An aspartate, set on a strand just past a short polar loop, marks this site on an RNA-binding protein from Bacteroidota. The binder is an antibody Fv, numbered sequentially along each chain.

Target: MEFSLQGKPHIELNKLLKLLSIAESGGAANQMISDGHILRNSKIETRKRCKLIIGDVIAIQDQDVTILITT

Starting design: VH: QVQLVQSGAEVKKPGASVKVSCKASGYNFILYFMHWVRQAPGQGLEWMGRINPFDGITKYAPRLQDRVTMTRDTSTSTVYMELSSLRSEDTAVYYCARGTVIGIDKELYKDYWGQGTTVTVSS VL: DVVMTQSPLSLPVTLGQPASISCKSSQSVDPSNPSTSLNWFQQRPGQSPRRLIYKISNRFSGVPDRFSGSGSGTDFTLKISRVEAEDVGVYYCMQKNKTLRTFGQGTRLEIK

The predicted pose of the binder on its target:
């Protein structure tokens, strides 16, 4: 799927997961990230507030989700 | 429209390998995981594994892990499933399926299935 | 490995009557864990499977409201409040546990 920043410079990883309802809460999002369930650009990302920019690709291998960050 | 078009039927002997293709169209190929599911005649569904077309990372069912390989070609929007050391019990219809469940837009969570590829393993 | 056990394996039902299919998992499904889920699939004769229910009780788009899912822990149920002729087919539960998916053996629903 694609996620548009709508002119913002970035979105934080934990906020993206909550906004897309991949996680039910910010706490659940943070737990998913710290547990190593999230790949950013094919590498495990554990920084809960990782700033995602245009061209970043997020994969949640356990949920069959790939997100491209777009303009 | 989203389409998954699979390669044609195959007849193989025990011990051979088979490679089934699944060509995707109508969506951004690299953004959606592809699954393979098979169904032996008169039997239930068996999940074989899946691939993320973005980076080629795979996960296979433990029962098949040593015999199955999934790959993709992003230039042709095609996923491949190869099953080696074929046995008669590998006779089945093989499906590719694009399935995503995200919970933000029900339209984005539709599953799409290929038409199926019949593989017959006989001596 | 996860084992999914369905009962009954064959379910003859009179048109307009309710139907109930049971699914039991060897591993618990936690609805608060986004890495696990319990799904139901339908396969009509001669067709590819389709997903009916995700996350135990949520209907997929276009699925009639006569279908409902319920359950917790290891025990799950698919109910059809009033069986219609188009409901003939095989029903599968499937547990997603992280990256792995395991189907039940299937329940064949037939009209008496």
């Amino acid at each position: 799927m694609e996620f548009s920043l709508q002119g913002k410079p970035h979105i934080e990883l934990n906020k993206l997961l909550k906004l897309l309802s991949i996680a039910e809460s910010g706490g659940a999002a943070n737990q998913m990230i710290s547990d190593g369930h999230i790949l950013r650009n094919s590498k495990i990302e554990t920084r809960k507030r990782c700033k995602l920019i245009i061209g970043d690709v997020i994969a949640i291998q356990d949920q069959d989700v790939t997100i491209l960050i777009t303009t | 429209q989203v389409q998954l078009v699979q390669s044609g039927a195959e007849v193989k002997k025990p011990g051979a390998s088979v490679k089934v293709s699944c060509k995707a169209s109508g969506y951004n190929f690299i953004l959606y995981f592809m699954h393979w599911v098979r169904q032996a005649p008169g039997q239930g569904l068996e999940w074989m594994g899946r691939i993320n077309p973005f980076d080629g990372i795979t996960k296979y069912a433990p029962r098949l892990q040593d015999r199955v390989t999934m790959t993709r070609d992003t230039s042709t929007s095609t996923v491949y499933m190869e099953l080696s050391s074929l046995r008669s019990e590998d006779t089945a219809v093989y499906y590719c399926a694009r399935g995503t469940v995200i919970g933000i837009d029900k339209e984005l969570y539709k599953d799409y299935w290929g038409q199926g590829t019949t593989v017959t393993v006989s001596s | 490995d996860v084992v999914m056990t369905q009962s009954p394996l064959s379910l003859p039902v009179t048109l307009g009557q309710p139907a109930s299919i049971s699914c039991k998992s060897s591993q618990s499904v936690d609805p608060s864990n986004p890495s696990t889920s319990l799904n139901w699939f339908q396969q009509r004769p001669g067709q590819s499977p389709r997903r009916l229910i995700y996350k135990i009780s949520n209907r997929f788009s276009g699925v009639p409201d006569r279908f409902s899912g319920s359950g917790s822990g290891t025990d799950f149920t698919l109910k059809i409040s009033r069986v219609e002729a188009e409901d003939v087919g095989v029903y599968y539960c499937m547990q997603k546990n992280k990256t792995l998916r395991t189907f039940g053996q299937g329940t064949r629903l037939e009209i008496k």

Every structure and every change in binding here is a computer prediction, with nothing measured at the bench. At the start, that aspartate, target Asp64, meets heavy Phe33, heavy His35 and light Arg101.

Problem: Heavy Tyr32 grazes target Met1, heavy Val101 brushes target Gln63 and Val65, and light Arg101 forms a salt bridge with target Asp64. What does heavy Tyr32Arg + heavy Val101Asp + light Arg101Ser do?

Solution: Predicted affinity holds about level, and the start remains the running best. Heavy Arg32 and light Ser101 find no lasting partner, while heavy Asp101 skims target Gln63 and Asp64. The salt bridge seems dispensable in this combination.

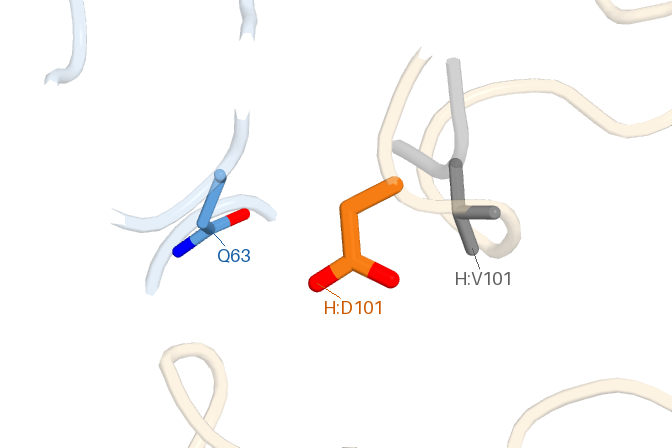
Heavy Val101Asp beside target Gln63, with the old side chain gray, the new one orange and the target blue. Dashes in these pictures mark polar contacts in a single prediction; a bond that most other predictions lack is treated as absent in the text.

Problem: Heavy Ile102 lightly touches target Ser21 and Val65, and light Lys98 rests against target Asp62. How does heavy Ile102Arg + light Lys98Pro fare?

Solution: Predicted affinity hardly moves, so neither swap is kept. Heavy Arg102 grazes target Met1 and Ser21, and light Pro98 still rests on Asp62. New contacts elsewhere, including a salt bridge from heavy Lys59 to target Asp62, bring no evident benefit.

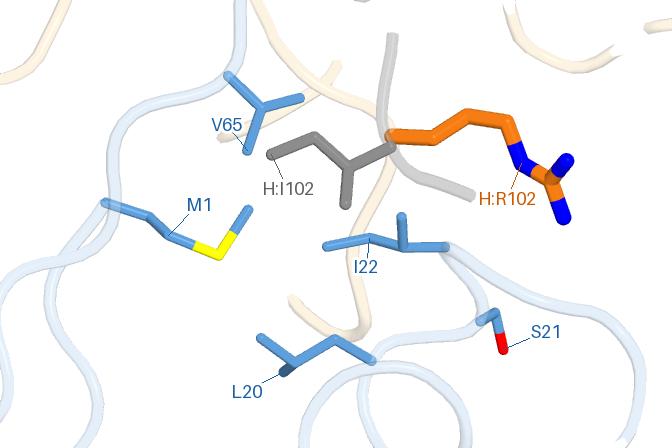
Heavy Ile102Arg with target Met1, Leu20, Ser21, Ile22 and Val65.

Problem: Heavy Ile104 lies against target Met1 and Leu20, while light Thr99 brushes target Gln61 and Asp62. What follows from heavy Ile104Pro + light Thr99Ser?

Solution: Predicted affinity rises, and this mutant becomes the running best. Heavy Pro104 retains the Leu20 contact, and light Ser99 hydrogen-bonds to the backbone of target Gln61. Proline may stiffen its loop, and the smaller serine may place its hydroxyl more easily, but their contributions cannot be separated.

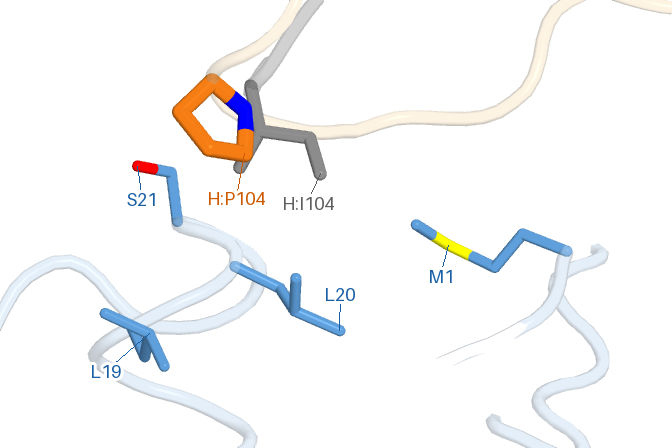
Heavy Ile104Pro with target Met1, Leu19, Leu20 and Ser21.

Problem: Heavy Asp55 now only skims target Leu39 and Ser42. What happens with heavy Asp55Ser alone?

Solution: The swap raises predicted affinity and is carried forward. Ser55 just reaches target Ser42 and Gln61, but heavy Phe54 gains packing against target Asn41, and light Ser99 hydrogen-bonds to target Asp62. A small, neutral side chain may let the binder settle better against this acidic site.

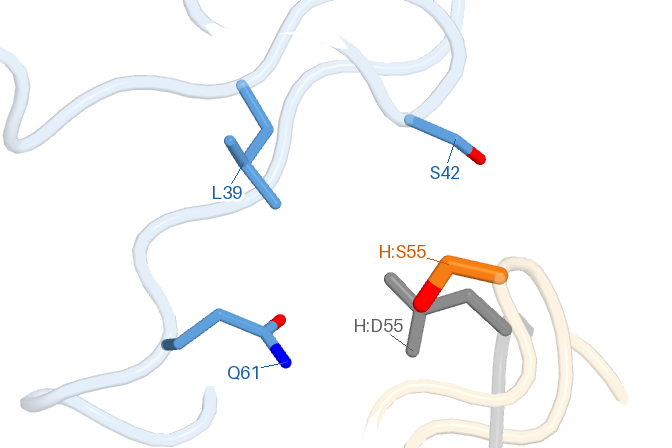
Heavy Asp55Ser with target Leu39, Ser42 and Gln61.

Problem: Heavy Asp105 has no lasting target contact, and light Lys98 leans on target Asp62. Where does heavy Asp105Asn + light Lys98Gly lead?

Solution: Predicted affinity is essentially unchanged, and the running best stands. Heavy Asn105 stays free of the target, and light Gly98 only grazes Asp62. This design apparently tolerates losing the lysine's packing.

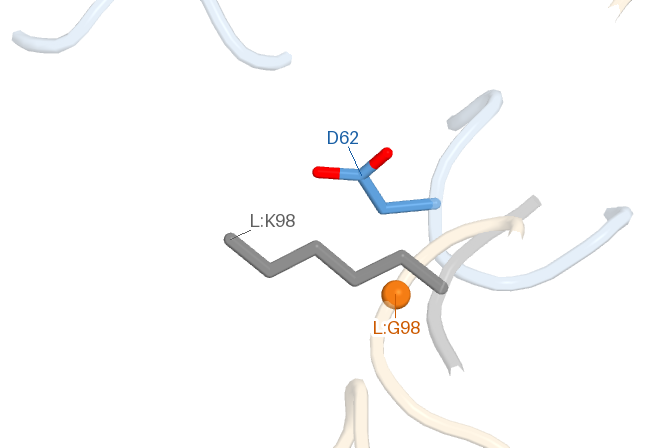
Light Lys98Gly beside target Asp62.

Problem: What does heavy Asp105Asn do by itself, given that the aspartate has no regular partner on the target?

Solution: It leaves predicted affinity about where it was and is set aside. The asparagine finds no partner either, so the charge here probably matters little.

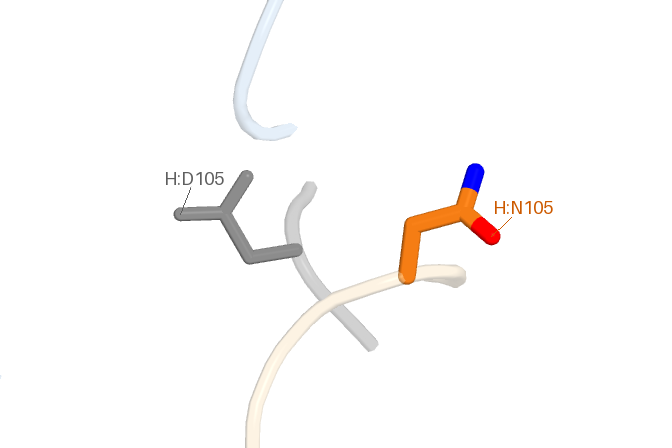
Heavy Asp105Asn, with the old binder laid onto the new pose and no target residue near enough to draw.

Problem: Heavy Asp105, heavy Tyr109 and light Ser37 all lack a stable hold on the target. How does heavy Asp105Asn + heavy Tyr109Leu + light Ser37Gly compare?

Solution: Predicted affinity rises, and all three swaps join the running best. None of the new residues engages the target, yet heavy Val101 now nestles against target Met1 and Val65. The effect is probably indirect, through loop shape. Asn105 alone makes no clear difference, which points to the other swaps or to the combination.

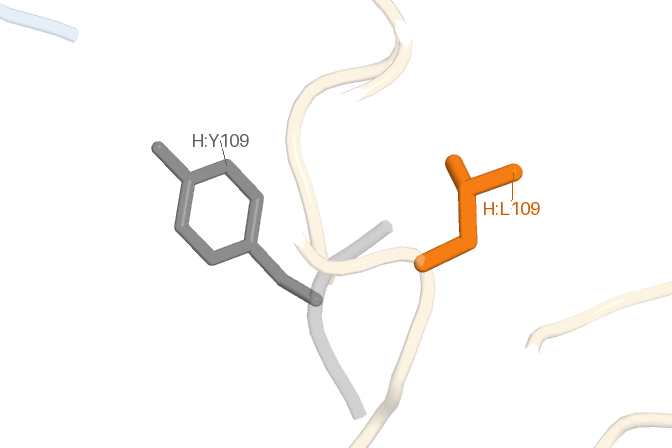
Heavy Tyr109Leu, with no target residue close enough to show.

Problem: In this running best, heavy Pro104 and light Asn97 make no consistent target contact, while light Lys98 rests on target Asp62. What comes of heavy Pro104Leu + light Asn97Leu + light Lys98Gly?

Solution: Predicted affinity falls sharply, and the mutant is dropped. Heavy Leu104 lies against target Met1 and Leu20, light Leu97 stays unengaged, and light Gly98 hardly reaches Asp62. Heavy Leu31 also loses its packing on target Glu2. These losses may outweigh the added hydrophobic contact.

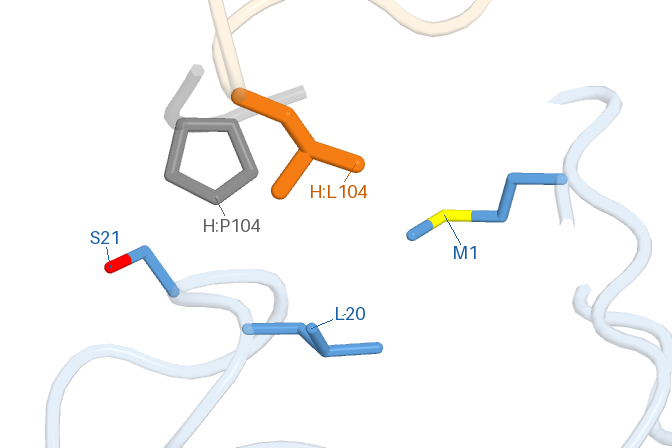
Heavy Pro104Leu with target Met1, Leu20 and Ser21.

Problem: Light Lys96 brushes target Asp62 and Gln63, light Lys98 presses on Asp62, and light Ser99 hydrogen-bonds to it. What about light Lys96Arg + Lys98Gly + Ser99Thr?

Solution: A large fall in predicted affinity rules it out. Arg96 and Gly98 touch the target only faintly, and Thr99 meets Asp62 without the hydrogen bond. Light Ser35 bonds to that aspartate instead, and heavy Leu31 slips off target Glu2. A poorer fit around Asp62 is plausible, though no swap is isolated.

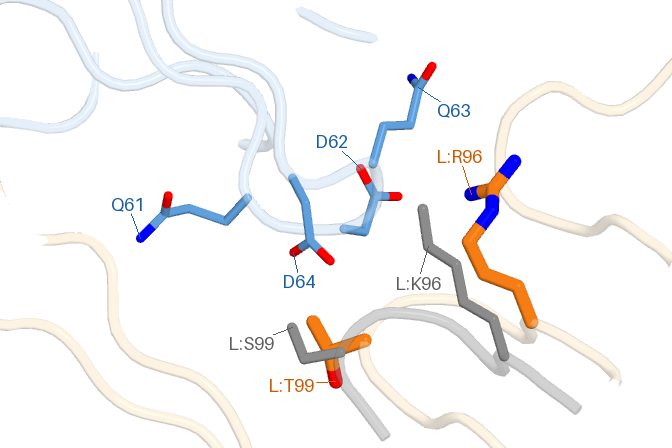
Light Ser99Thr and Lys96Arg with target Gln61, Asp62, Gln63 and Asp64.

Problem: Heavy Pro104 has no settled contact with the target. What does heavy Pro104Leu do alone?

Solution: Predicted affinity stays much the same, and proline remains. Leu104 sits against target Met1, Ile22 and Val65, and heavy Leu31 also reaches Met1. However, heavy Val101 loses its packing on Met1, and heavy Arg50 loses its salt bridge to target Asp64. Gains and losses may cancel.

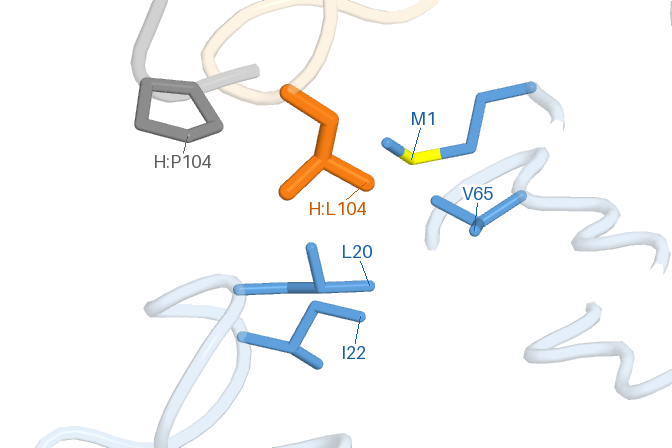
Heavy Pro104Leu with target Met1, Leu20, Ile22 and Val65, the old binder laid onto the new pose.

Problem: With heavy Pro104 unengaged and light Lys98 against target Asp62, what should we expect of heavy Pro104Leu + light Lys98Gly?

Solution: Predicted affinity falls steeply, so the running best stays. Neither new residue holds the target, and light Ser99 loses its hydrogen bond to Asp62, although heavy Leu31 gains target Met1. Since the leucine alone is tolerated, adding the glycine is what hurts here, perhaps by loosening the light loop. The same glycine is harmless in an earlier design, so its cost appears to depend on the other residues present.

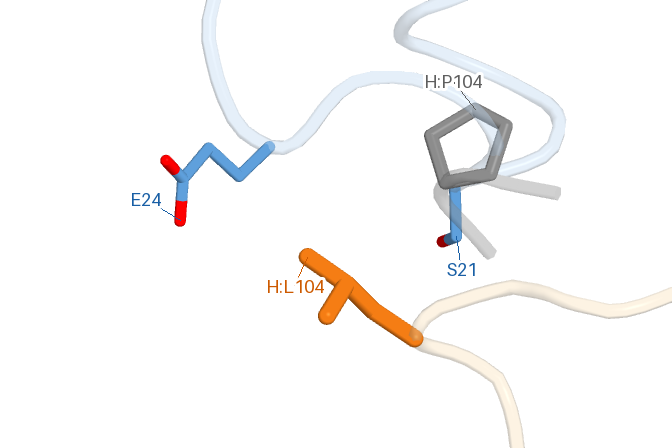
Heavy Pro104Leu with target Ser21 and Glu24, the old binder overlaid on the new pose.

Problem: Heavy Phe54 covers target Asn41 and Val57, light Lys96 skims target Asp62 and Gln63, and light Lys98 leans on Asp62. How does heavy Phe54Gly + light Lys96Arg + light Lys98Gly turn out?

Solution: Predicted affinity falls a long way, and nothing is kept. Heavy Gly54 just brushes target Ser42, light Gly98 grazes Asp62, and light Arg96 hydrogen-bonds to that aspartate's backbone. Heavy Leu31 loses its packing on target Glu2, as do heavy Phe33 and Val101 on target Val65. Removing two large side chains may unseat the wider interface.

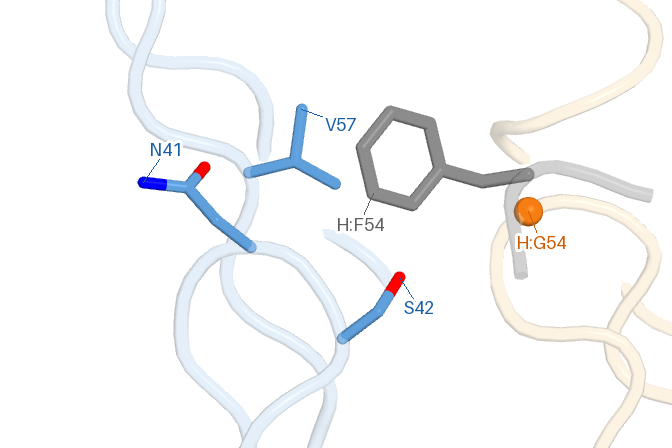
Heavy Phe54Gly with target Asn41, Ser42 and Val57.

Problem: Heavy Ile57 grazes target Leu39 and Gln61, heavy Pro104 has no regular partner, and light Arg101 pairs with the charge of target Asp64. What does heavy Ile57His + heavy Pro104Ser + light Arg101Tyr bring?

Solution: It brings a steep fall in predicted affinity and is discarded. Heavy His57 hydrogen-bonds to Gln61, light Tyr101 does so to Asp64, and heavy Ser104 stays free. Meanwhile, target Gln61 loses its packing with heavy Phe33 and its hydrogen bond with heavy Asn52. The new bonds seem poor replacements for the old contacts.

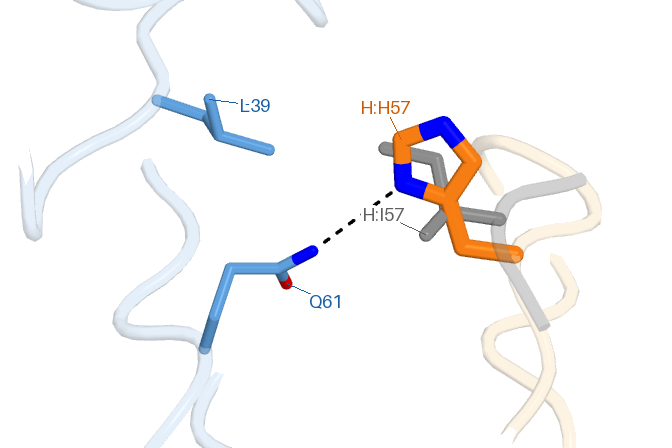
Heavy Ile57His with target Leu39 and Gln61.

Problem: Heavy Asn28 lightly touches target Glu2 and Leu68, and light Arg101 has its salt bridge to target Asp64. What is the effect of heavy Asn28Lys + light Arg101Tyr?

Solution: Predicted affinity falls far below that of the running best. Heavy Lys28 forms a salt bridge with Glu2, light Tyr101 presses on Asp64 and hydrogen-bonds to it, and light Lys96 bonds to the backbone of target Asp62. Yet heavy Leu31 comes off Glu2, and heavy Phe33 off target Val65. Because serine at light 101 is tolerated earlier, tyrosine's bulk may matter more than the lost charge, though neither is tested alone.

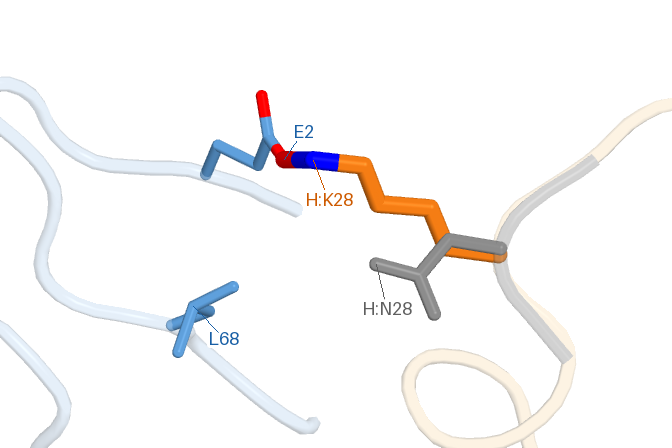
Heavy Asn28Lys with target Glu2 and Leu68.

Problem: Heavy Leu31 sits on target Glu2 and Leu68, and heavy Phe54 on target Asn41 and Val57. Where does heavy Leu31Asn + Phe54His take us?

Solution: Predicted affinity falls, and the mutant is left behind. The binder adopts a different pose, with His54 against target Ile44. Asn31 lies on target Leu39, hydrogen-bonds to the backbone of target Ser42, and uses its own backbone to bond to target Gln61. The more hydrophobic pair probably helps anchor the original pose.

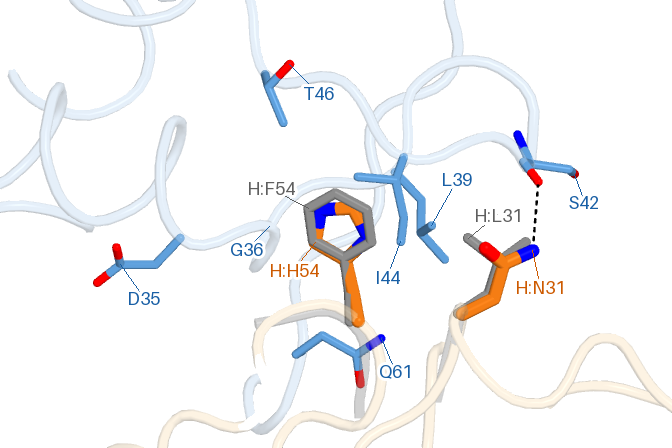
Heavy Leu31Asn and Phe54His with target residues including Leu39, Ser42, Ile44 and Gln61, the old binder laid onto the new pose.

The overall best carries heavy Asp55Ser + Ile104Pro + Asp105Asn + Tyr109Leu and light Ser37Gly + Thr99Ser. Its predicted affinity is far above that of the start, and its interface is modelled with confidence.

Final design: VH: QVQLVQSGAEVKKPGASVKVSCKASGYNFILYFMHWVRQAPGQGLEWMGRINPFSGITKYAPRLQDRVTMTRDTSTSTVYMELSSLRSEDTAVYYCARGTVIGPNKELLKDYWGQGTTVTVSS VL: DVVMTQSPLSLPVTLGQPASISCKSSQSVDPSNPSTGLNWFQQRPGQSPRRLIYKISNRFSGVPDRFSGSGSGTDFTLKISRVEAEDVGVYYCMQKNKSLRTFGQGTRLEIK

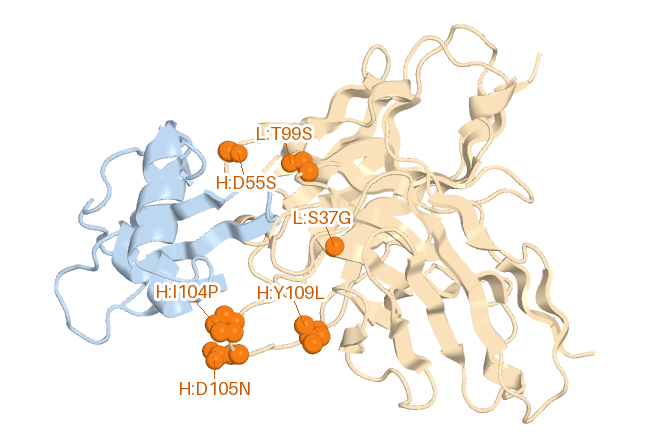
The final complex, target pale blue and binder pale orange, with side chains that differ from the start as orange spheres.

What, then, does this target want? Over its strands, the predictions favor hydrophobic side chains: heavy Leu31 on target Glu2 and Leu68, heavy Phe54 on target Val57 and nearby Asn41, and heavy Val101 on target Met1 and Val65. Heavy Phe33 spans target Gln61, Asp64 and Val65.

Around the acidic turn, they favor polar and positive partners. Heavy Arg50 and light Arg101 form salt bridges with target Asp64, and heavy Asn52 hydrogen-bonds to target Gln61. Light Ser99 bonds to target Asp62, with light Ser35 and Lys98 packed alongside and light Pro34 on target Gln63. Heavy 55 does better as a neutral serine than as an aspartate.

The predictions argue against combinations that put glycine at light 98 in the finished design, put tyrosine at light 101, or strip the hydrophobic side chains from heavy 31 and 54. They favor keeping the existing packing intact over adding a hydrogen bond or salt bridge at its expense.